# Nanobody substitutions against a DNA-binding helix-turn-helix protein

The target is a DNA-binding helix-turn-helix protein, with the sequence: MPSDAMLAAVSVPTGGREFYTPAALAAELDMSVDALKVLRSRGGGPPFVRVGRRVVYPVVGVRIWALQHMIRGGASVGA

The starting nanobody (VHH), numbered sequentially along the chain, is: DVQLQESGGGSVQAGGSLTLSCTASGLSSPGNLTGWYRQAPGKERELIATITSKGLAMYKDSVQGRFIITRDNTGDNTKSTVTLQMNRLKPEDTAVYYCNTLNVLKGRNTWGQGTRVTVSS

Here is the predicted structure of the unmutated complex.
Amino acid sequence: MPSDAMLAAVSVPTGGREFYTPAALAAELDMSVDALKVLRSRGGGPPFVRVGRRVVYPVVGVRIWALQHMIRGGASVGA
Amino acid sequence: DVQLQESGGGSVQAGGSLTLSCTASGLSSPGNLTGWYRQAPGKERELIATITSKGLAMYKDSVQGRFIITRDNTGDNTKSTVTLQMNRLKPEDTAVYYCNTLNVLKGRNTWGQGTRVTVSS
């Protein structure tokens, strides 16, 4: 069965957008395109696909990645 | 650094509504992702909703359709507010609610102090 994070992400409407460009995702996350490039190289950032010389970020993948990071962040506090 | 303050908690009857606010302030922007968490007595803290800087909202299934996370990004990038509208509240929603921001590049979380919500049957 898909994880709860995956089910939540795929259930949310995308408004018709299937992919972010690097510029659009940078704006969405309030970060620079260069910061996204660092995350692509380092790992741990939003999932991406290369299409020729271009990079795109699947919207569903970005949502799953965001939820997973926030879930991990919440678990680290302890009670 | 970013500072967070939650408000809007209180007591309400089942079926009622509450609006929580999380105000971020500081010299830098809030994190890239902001989330609401809750911790019921004797339970682990759980993420219930998250929102990106531009307002893309995501929810845990247990609150989907009842809770609405939004953010106000007007003007001042040193102060912003993320709001959790909680509708059709149930006794099992009773918890301390916390907001958190995550700076994705630095891997840094910043927590608020929490606001208590009590839902009576």

All structures and effects on binding described here are computed predictions, not measurements.

Trial 1. Asn32Asp, in the binder's CDR1, is expected to hurt relative to the starting design, which serves as the first baseline. Asn32 lies against target Leu29 and hydrogen-bonds to its backbone, whereas the aspartate variant cannot be placed on the target with confidence. Aspartate lacks the amide's hydrogen-bond donor and would bring a negative charge near target Asp30, either of which could explain the loss. Asn32 stays.

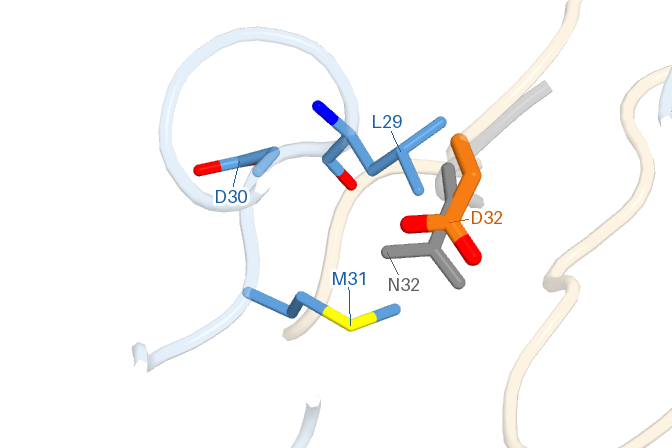
Asn32Asp beside target Leu29, Asp30 and Met31, with the old side chain in gray, the new one in orange and target residues in blue. Here and below, any dashes link polar atoms that lie close in one sampled model; the text counts only contacts that most of the models share.

Trial 2. Leu56Ala in CDR2 and Leu105Ile in CDR3 are together predicted to weaken binding. In the baseline, Leu56 rests on target Arg63 and Leu105 on target Leu39, while their backbones hydrogen-bond to Glu28 and Arg42, respectively. The variant has no reliable docked structure. Shortening one leucine and moving the other's branch point could each disturb packing, but the effects cannot be separated. Both leucines are kept.

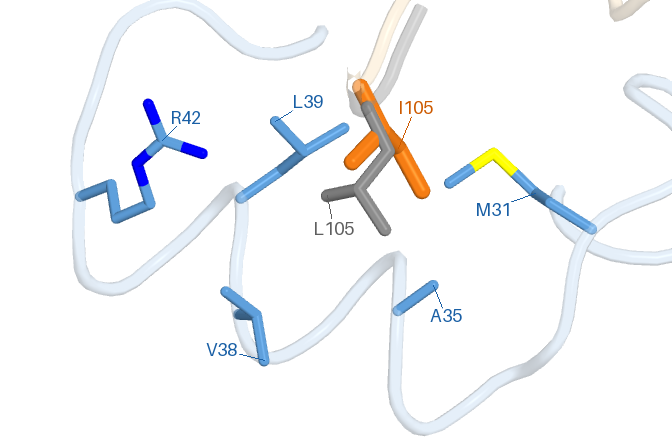
Leu105Ile with target Met31, Ala35, Val38, Leu39 and Arg42.

Trial 3. Thr52Phe, in CDR2, gives a predicted gain. Threonine hydrogen-bonds to target Glu28 and touches Glu28 and Leu29. Phenylalanine gives up the hydrogen bond but keeps both neighbors and also reaches target Val62 and Ala66. Nearby, binder Ser53 stops packing against Leu29, and binder Lys54 loses its backbone hydrogen bond to Glu28. Covering the nonpolar patch between the target's helices appears to outweigh these losses. Phe52 enters the baseline.

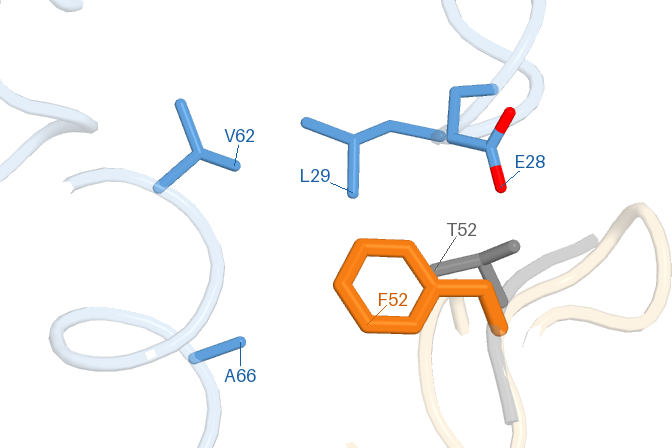
Thr52Phe among target Glu28, Leu29, Val62 and Ala66.

Trial 4. For Lys54Gly, in CDR2, the predicted effect is strongly positive. Lysine leans on target Ala27 and Glu28. Glycine gives up that packing and instead makes a backbone-to-backbone hydrogen bond with Glu28, while the backbone of binder Leu56 also gains a bond to Glu28. With no side chain and greater backbone freedom, glycine probably lets the loop settle around the end of this target helix. Gly54 is carried forward.

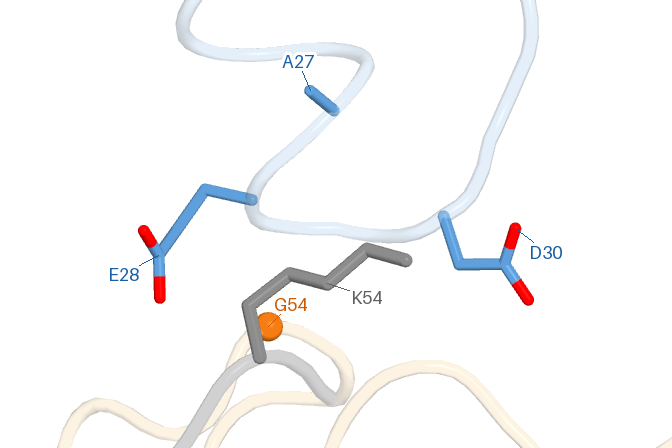
Lys54Gly next to target Ala27, Glu28 and Asp30.

Trial 5. Combining Ser53His and Gly54Lys in CDR2 is expected to hurt. Histidine trades serine's hydrogen bond to the target Leu29 backbone for a backbone bond with Glu28 and contact with Asp30, and binder Asn32 picks up a bond to the Asp30 backbone. Lysine again lies against target Ala27 and Glu28, but the backbone bonds from binder positions 54 and 56 to Glu28 disappear. This reverses the changes of trial 4 and may account for the loss, although histidine's share is unknown. The baseline is unchanged.

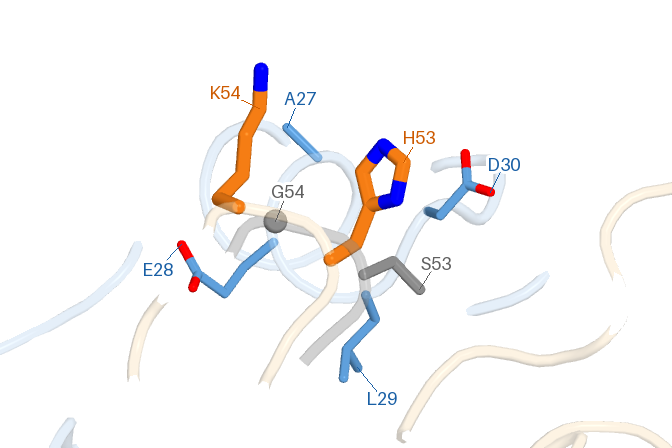
Ser53His and Gly54Lys with target Ala27, Glu28, Leu29 and Asp30.

Trial 6. Ser53Ala with Gly55Ser, both in CDR2, produces a large predicted loss. Alanine drops the hydrogen bond to the target Leu29 backbone and touches Asp30, while position 55 only grazes target Glu28 as either glycine or serine. Elsewhere, binder Met58 gains contact with target Ala9, and binder Leu47 loses target Ile71. These shifts do not readily explain so large an effect. The turn may need glycine's flexibility at 55, but the pair does not establish that. Neither substitution is kept.

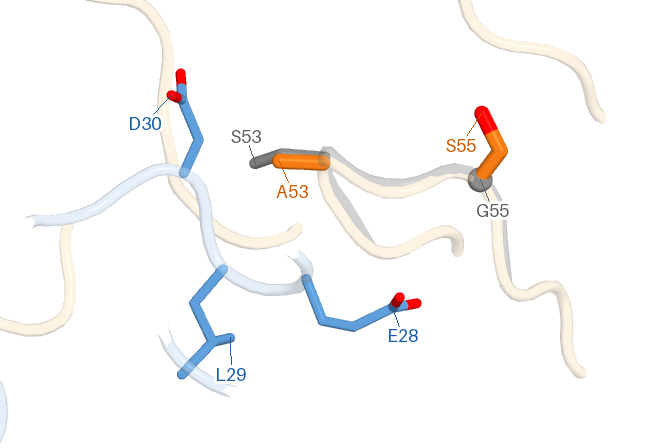
Ser53Ala and Gly55Ser near target Glu28, Leu29 and Asp30.

Trial 7. Gly55Gln in CDR2 and Leu105Val in CDR3 are jointly predicted to weaken binding sharply. In the baseline, Gly55 just brushes target Glu28, and Leu105 contacts target Leu39 and bonds through its backbone to Arg42. The variant's position on the target is too uncertain to assign contacts. Glutamine could strain the CDR2 turn and the shorter valine could fall short of Leu39, so either may be responsible. The baseline holds.

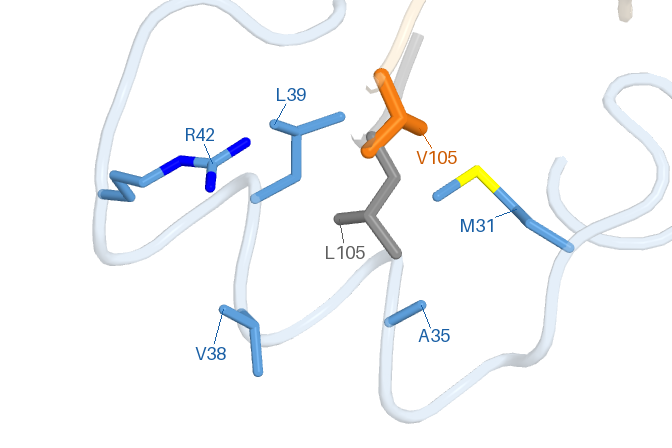
Leu105Val with target Met31, Ala35, Val38, Leu39 and Arg42.

Trial 8. Asn109Ser, in CDR3, is predicted to leave binding about the same. Asparagine scarcely reaches target Gly73, whereas serine hydrogen-bonds to its backbone and sits against Gly74. Binder Leu102 also gains contact with Gly74, but framework residues Tyr37 and Trp111 lose theirs. Contacts around these target glycines seem to be redistributed with no net benefit, and Asn109 remains.

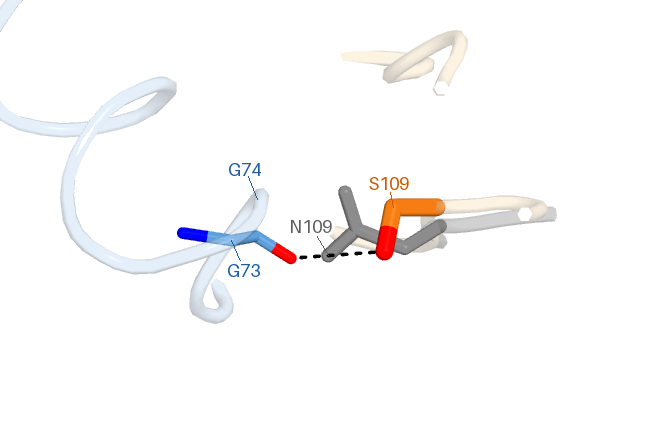
Asn109Ser beside target Gly73 and Gly74.

Trial 9. The predicted effect of Phe52Trp, in CDR2, is strongly negative. Phenylalanine fits among target Glu28, Leu29, Val62 and Ala66, while the tryptophan variant yields no dependable binding arrangement. The site that favors phenylalanine over threonine probably has too little room for a double ring, though this is an inference from size. Phe52 is retained.

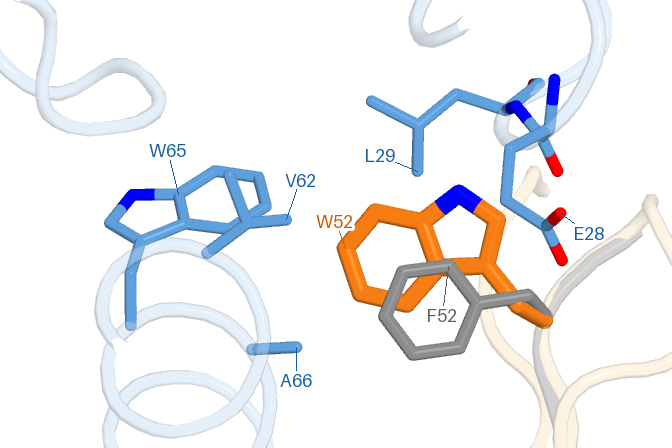
Phe52Trp, overlaid on the baseline's pose, with target Glu28, Leu29, Val62, Trp65 and Ala66.

Trial 10. Leu105Arg, in CDR3, is expected to hurt considerably. Leucine's packing against target Leu39 and its backbone hydrogen bond to Arg42 both go, and arginine makes only glancing contact with target Met31 and Ala35. Binder Val104 gains contact with Met31, evidently too little to compensate. A long, positively charged side chain seems poorly suited to a largely nonpolar surface bordered by the target's own Arg42. Leu105 stays.

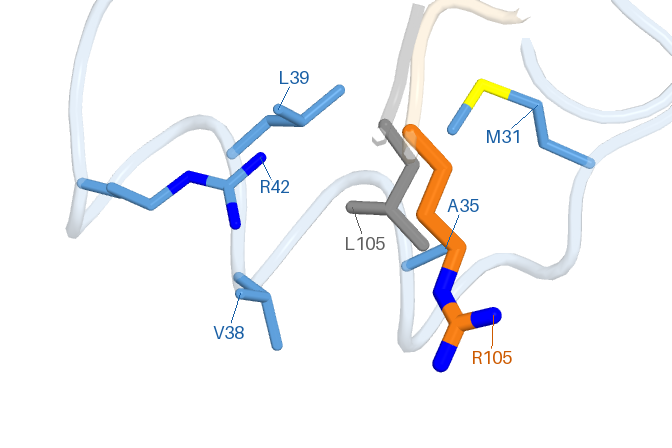
Leu105Arg near target Met31, Ala35, Val38, Leu39 and Arg42.

Trial 11. Pro30Arg in CDR1 and Ser53Ala in CDR2 are together predicted to strengthen binding. Proline has no consistent target contact, but arginine reaches target Asp30, where the opposite charges may be favorable. Alanine replaces serine's hydrogen bond to the target Leu29 backbone with a backbone bond to Glu28 and packing against Leu29 and Asp30. Binder Leu33 now touches Leu29 as well. Neither substitution can be credited alone, but alanine's tolerance here casts suspicion on Gly55Ser in trial 6. Both join the baseline.

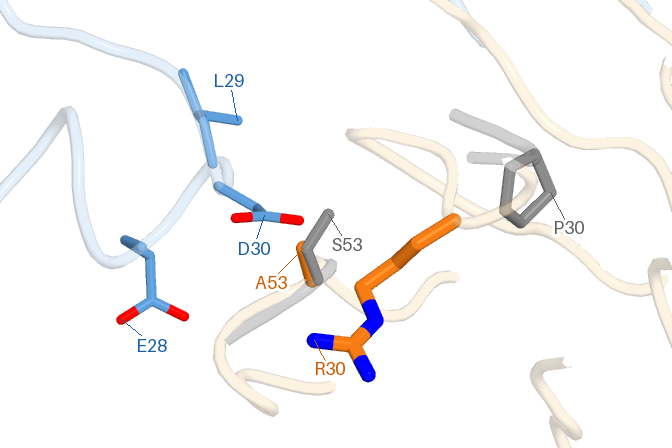
Pro30Arg and Ser53Ala with target Glu28, Leu29 and Asp30.

Trial 12. Pairing Tyr59Arg in CDR2 with Asn100Leu in CDR3 brings a large predicted loss. Tyrosine's faint contact with target Ala8 has no lasting counterpart in arginine. Leucine packs against target Met70 and Gly73, where asparagine only skims Met70. Binder Asn109 also gains a hydrogen bond to the Gly73 backbone, while binder Leu33 loses target Leu29. The contacts alone do not account for the size of the loss, and the original residues may help support the nanobody's own structure. Both substitutions are dropped.

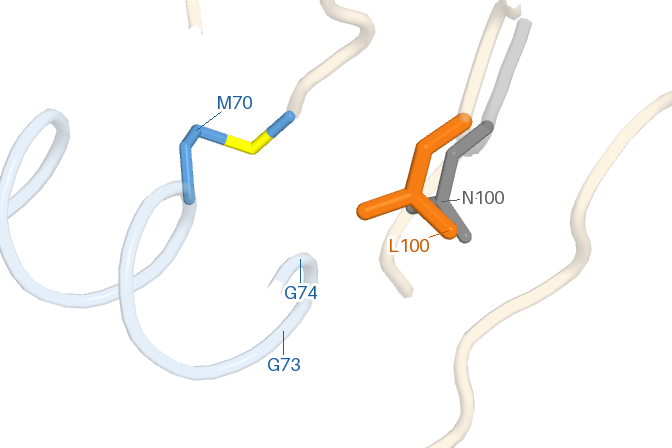
Asn100Leu beside target Met70, Gly73 and Gly74.

Trial 13. Leu33Val in CDR1 plus Phe52Ile in CDR2 is predicted to weaken binding markedly. Valine keeps target Ala66 and Met70 but no longer reaches Leu29. Isoleucine keeps target Glu28 and Ala66 but loses Leu29 and Val62. Binder Asn32 also stops packing on Leu29, Ala53 leaves Asp30, and Leu56 loses its backbone bond to Glu28, with only a new contact between binder Asn100 and target Met70 in return. The two smaller side chains together appear to underfill the space around Leu29. The baseline stands.

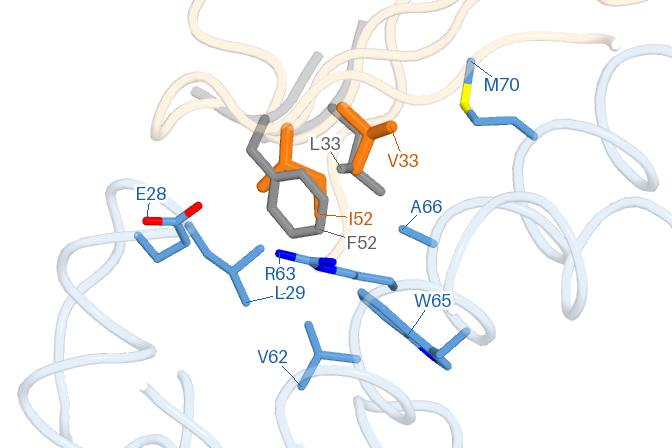
Leu33Val and Phe52Ile among target Glu28, Leu29, Val62, Arg63, Trp65, Ala66 and Met70.

Trial 14. Gly107Asn, in CDR3, has an essentially neutral predicted effect. Glycine makes no persistent contact with the target, and asparagine only brushes target His69. The position seems peripheral enough to accept a small polar side chain without gaining from it. Gly107 is left in place.

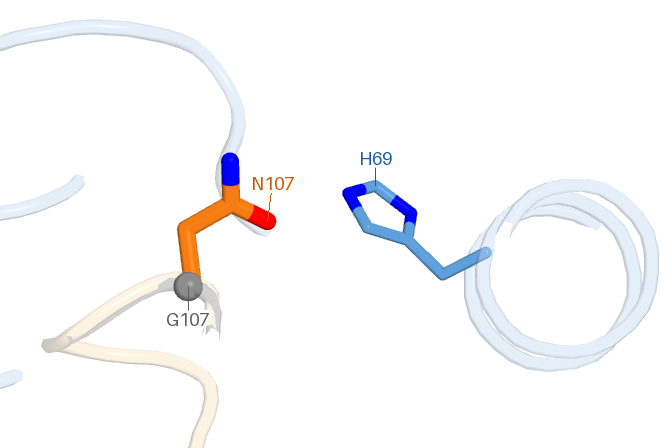
Gly107Asn near target His69.

Trial 15. For Gly54Val with Leu56Trp, both in CDR2, the predicted effect is strongly negative. In the baseline, both backbones hydrogen-bond to target Glu28, and Leu56 rests on target Arg63. No trustworthy complex is obtained for the variant. Valine may restrict the turn and tryptophan may crowd the surface near Arg63, but neither explanation is tested separately. Gly54 and Leu56 remain.

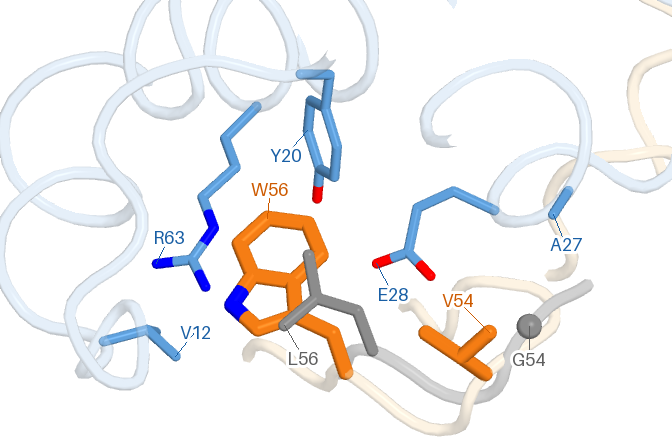
Gly54Val and Leu56Trp with target Val12, Tyr20, Ala27, Glu28 and Arg63.

Trial 16. Arg30His in CDR1 together with Ala53Val in CDR2 is expected to hurt substantially. Histidine does not maintain arginine's contact with target Asp30. Valine still touches target Leu29 and Asp30 but lacks alanine's backbone bond to Glu28. Binder Leu33 loses Leu29, while binder Leu105 gains target Met31 and Ala35. The pair undoes much of what appears in trial 11, perhaps through shorter reach at 30, extra bulk at 53, or both. Neither is adopted.

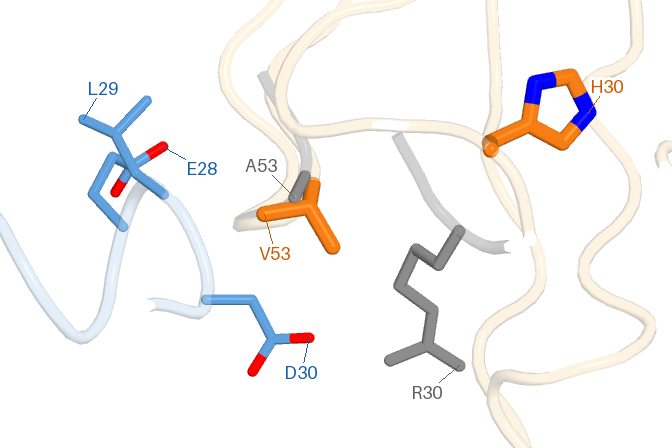
Arg30His and Ala53Val beside target Glu28, Leu29 and Asp30.

Trial 17. Gly54Leu, in CDR2, results in a large predicted loss. Leucine packs against target Ala27 and Glu28 but gives up glycine's backbone hydrogen bond with Glu28. The effect spreads: binder Asn32 and Leu33 stop packing on target Leu29, and Phe52 loses target Val62. A side chain here seems to disturb the seating of both CDR1 and CDR2, costing more than its own contacts provide. Gly54 is kept.

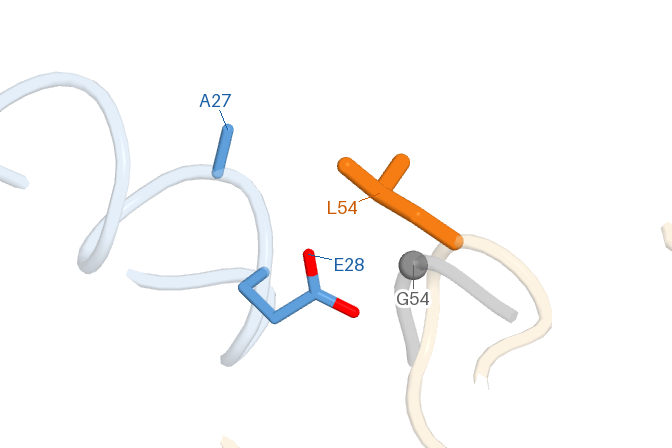
Gly54Leu against target Ala27 and Glu28.

Trial 18. Gly54Lys, in CDR2, is predicted to weaken binding. Lysine lies against target Ala27 and Glu28 and this time preserves the backbone bond from position 54 to Glu28, but binder Leu56 loses its own bond to that residue. Despite the nearby negative charge, lysine again fares worse than glycine, which suggests that the loop's shape matters more here than side-chain contact. The baseline is unchanged.

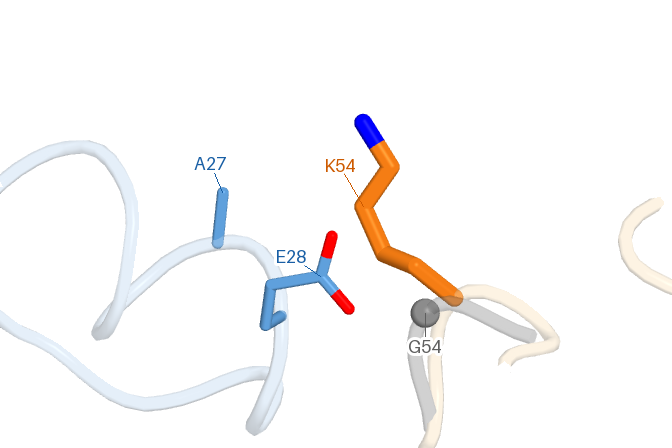
Gly54Lys against target Ala27 and Glu28.

The best design overall is the baseline from trial 11, carrying Pro30Arg, Thr52Phe, Ser53Ala and Lys54Gly. It is predicted to bind far better than the starting nanobody, and its interface is modelled with confidence. Its sequence is: DVQLQESGGGSVQAGGSLTLSCTASGLSSRGNLTGWYRQAPGKERELIATIFAGGLAMYKDSVQGRFIITRDNTGDNTKSTVTLQMNRLKPEDTAVYYCNTLNVLKGRNTWGQGTRVTVSS

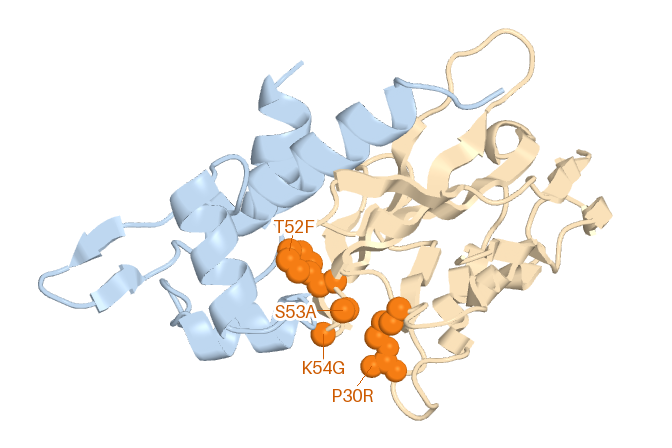
The final complex, with the target in pale blue, the binder in pale orange and the side chains that differ from the start as orange spheres.

Against this target, the predictions favor a binder that fits closely around target Glu28, Leu29 and Asp30 and covers the adjoining nonpolar surface. Binder position 52 does best with phenylalanine, which reaches target Val62 and Ala66 without tryptophan's bulk. Position 54 does best with glycine, in a turn whose backbone hydrogen-bonds to Glu28 from positions 53, 54 and 56. Position 32 favors the neutral amide of asparagine, bonded to the Leu29 backbone. Arginine at 30 and alanine at 53 are favored as a pair. Leu33, Gly55 and Leu56 are worth preserving, though the evidence comes only from combined substitutions.

Elsewhere, the modelled interface relies mostly on nonpolar side chains. Binder Val104 and Leu105 together cover target Met31, Val38, Leu39 and Trp65, and Met58 meets target Arg63 and Leu67. Binder Leu33, Tyr37, Leu47 and Leu102 surround target Met70, with Tyr37 also bonding to its backbone, while framework residues Trp111 and Arg45 reach target Gly74 and Val77. Of these binder residues, only Leu33 and Leu105 are varied in the trials.

The predictions argue against aspartate at binder position 32, tryptophan at 52, lysine or leucine at 54, and arginine at 105. They also give no reason to pursue extra contacts at the edge of the interface, as at 107 and 109, or to accept new ones at the expense of the fit around target Glu28 and Leu29.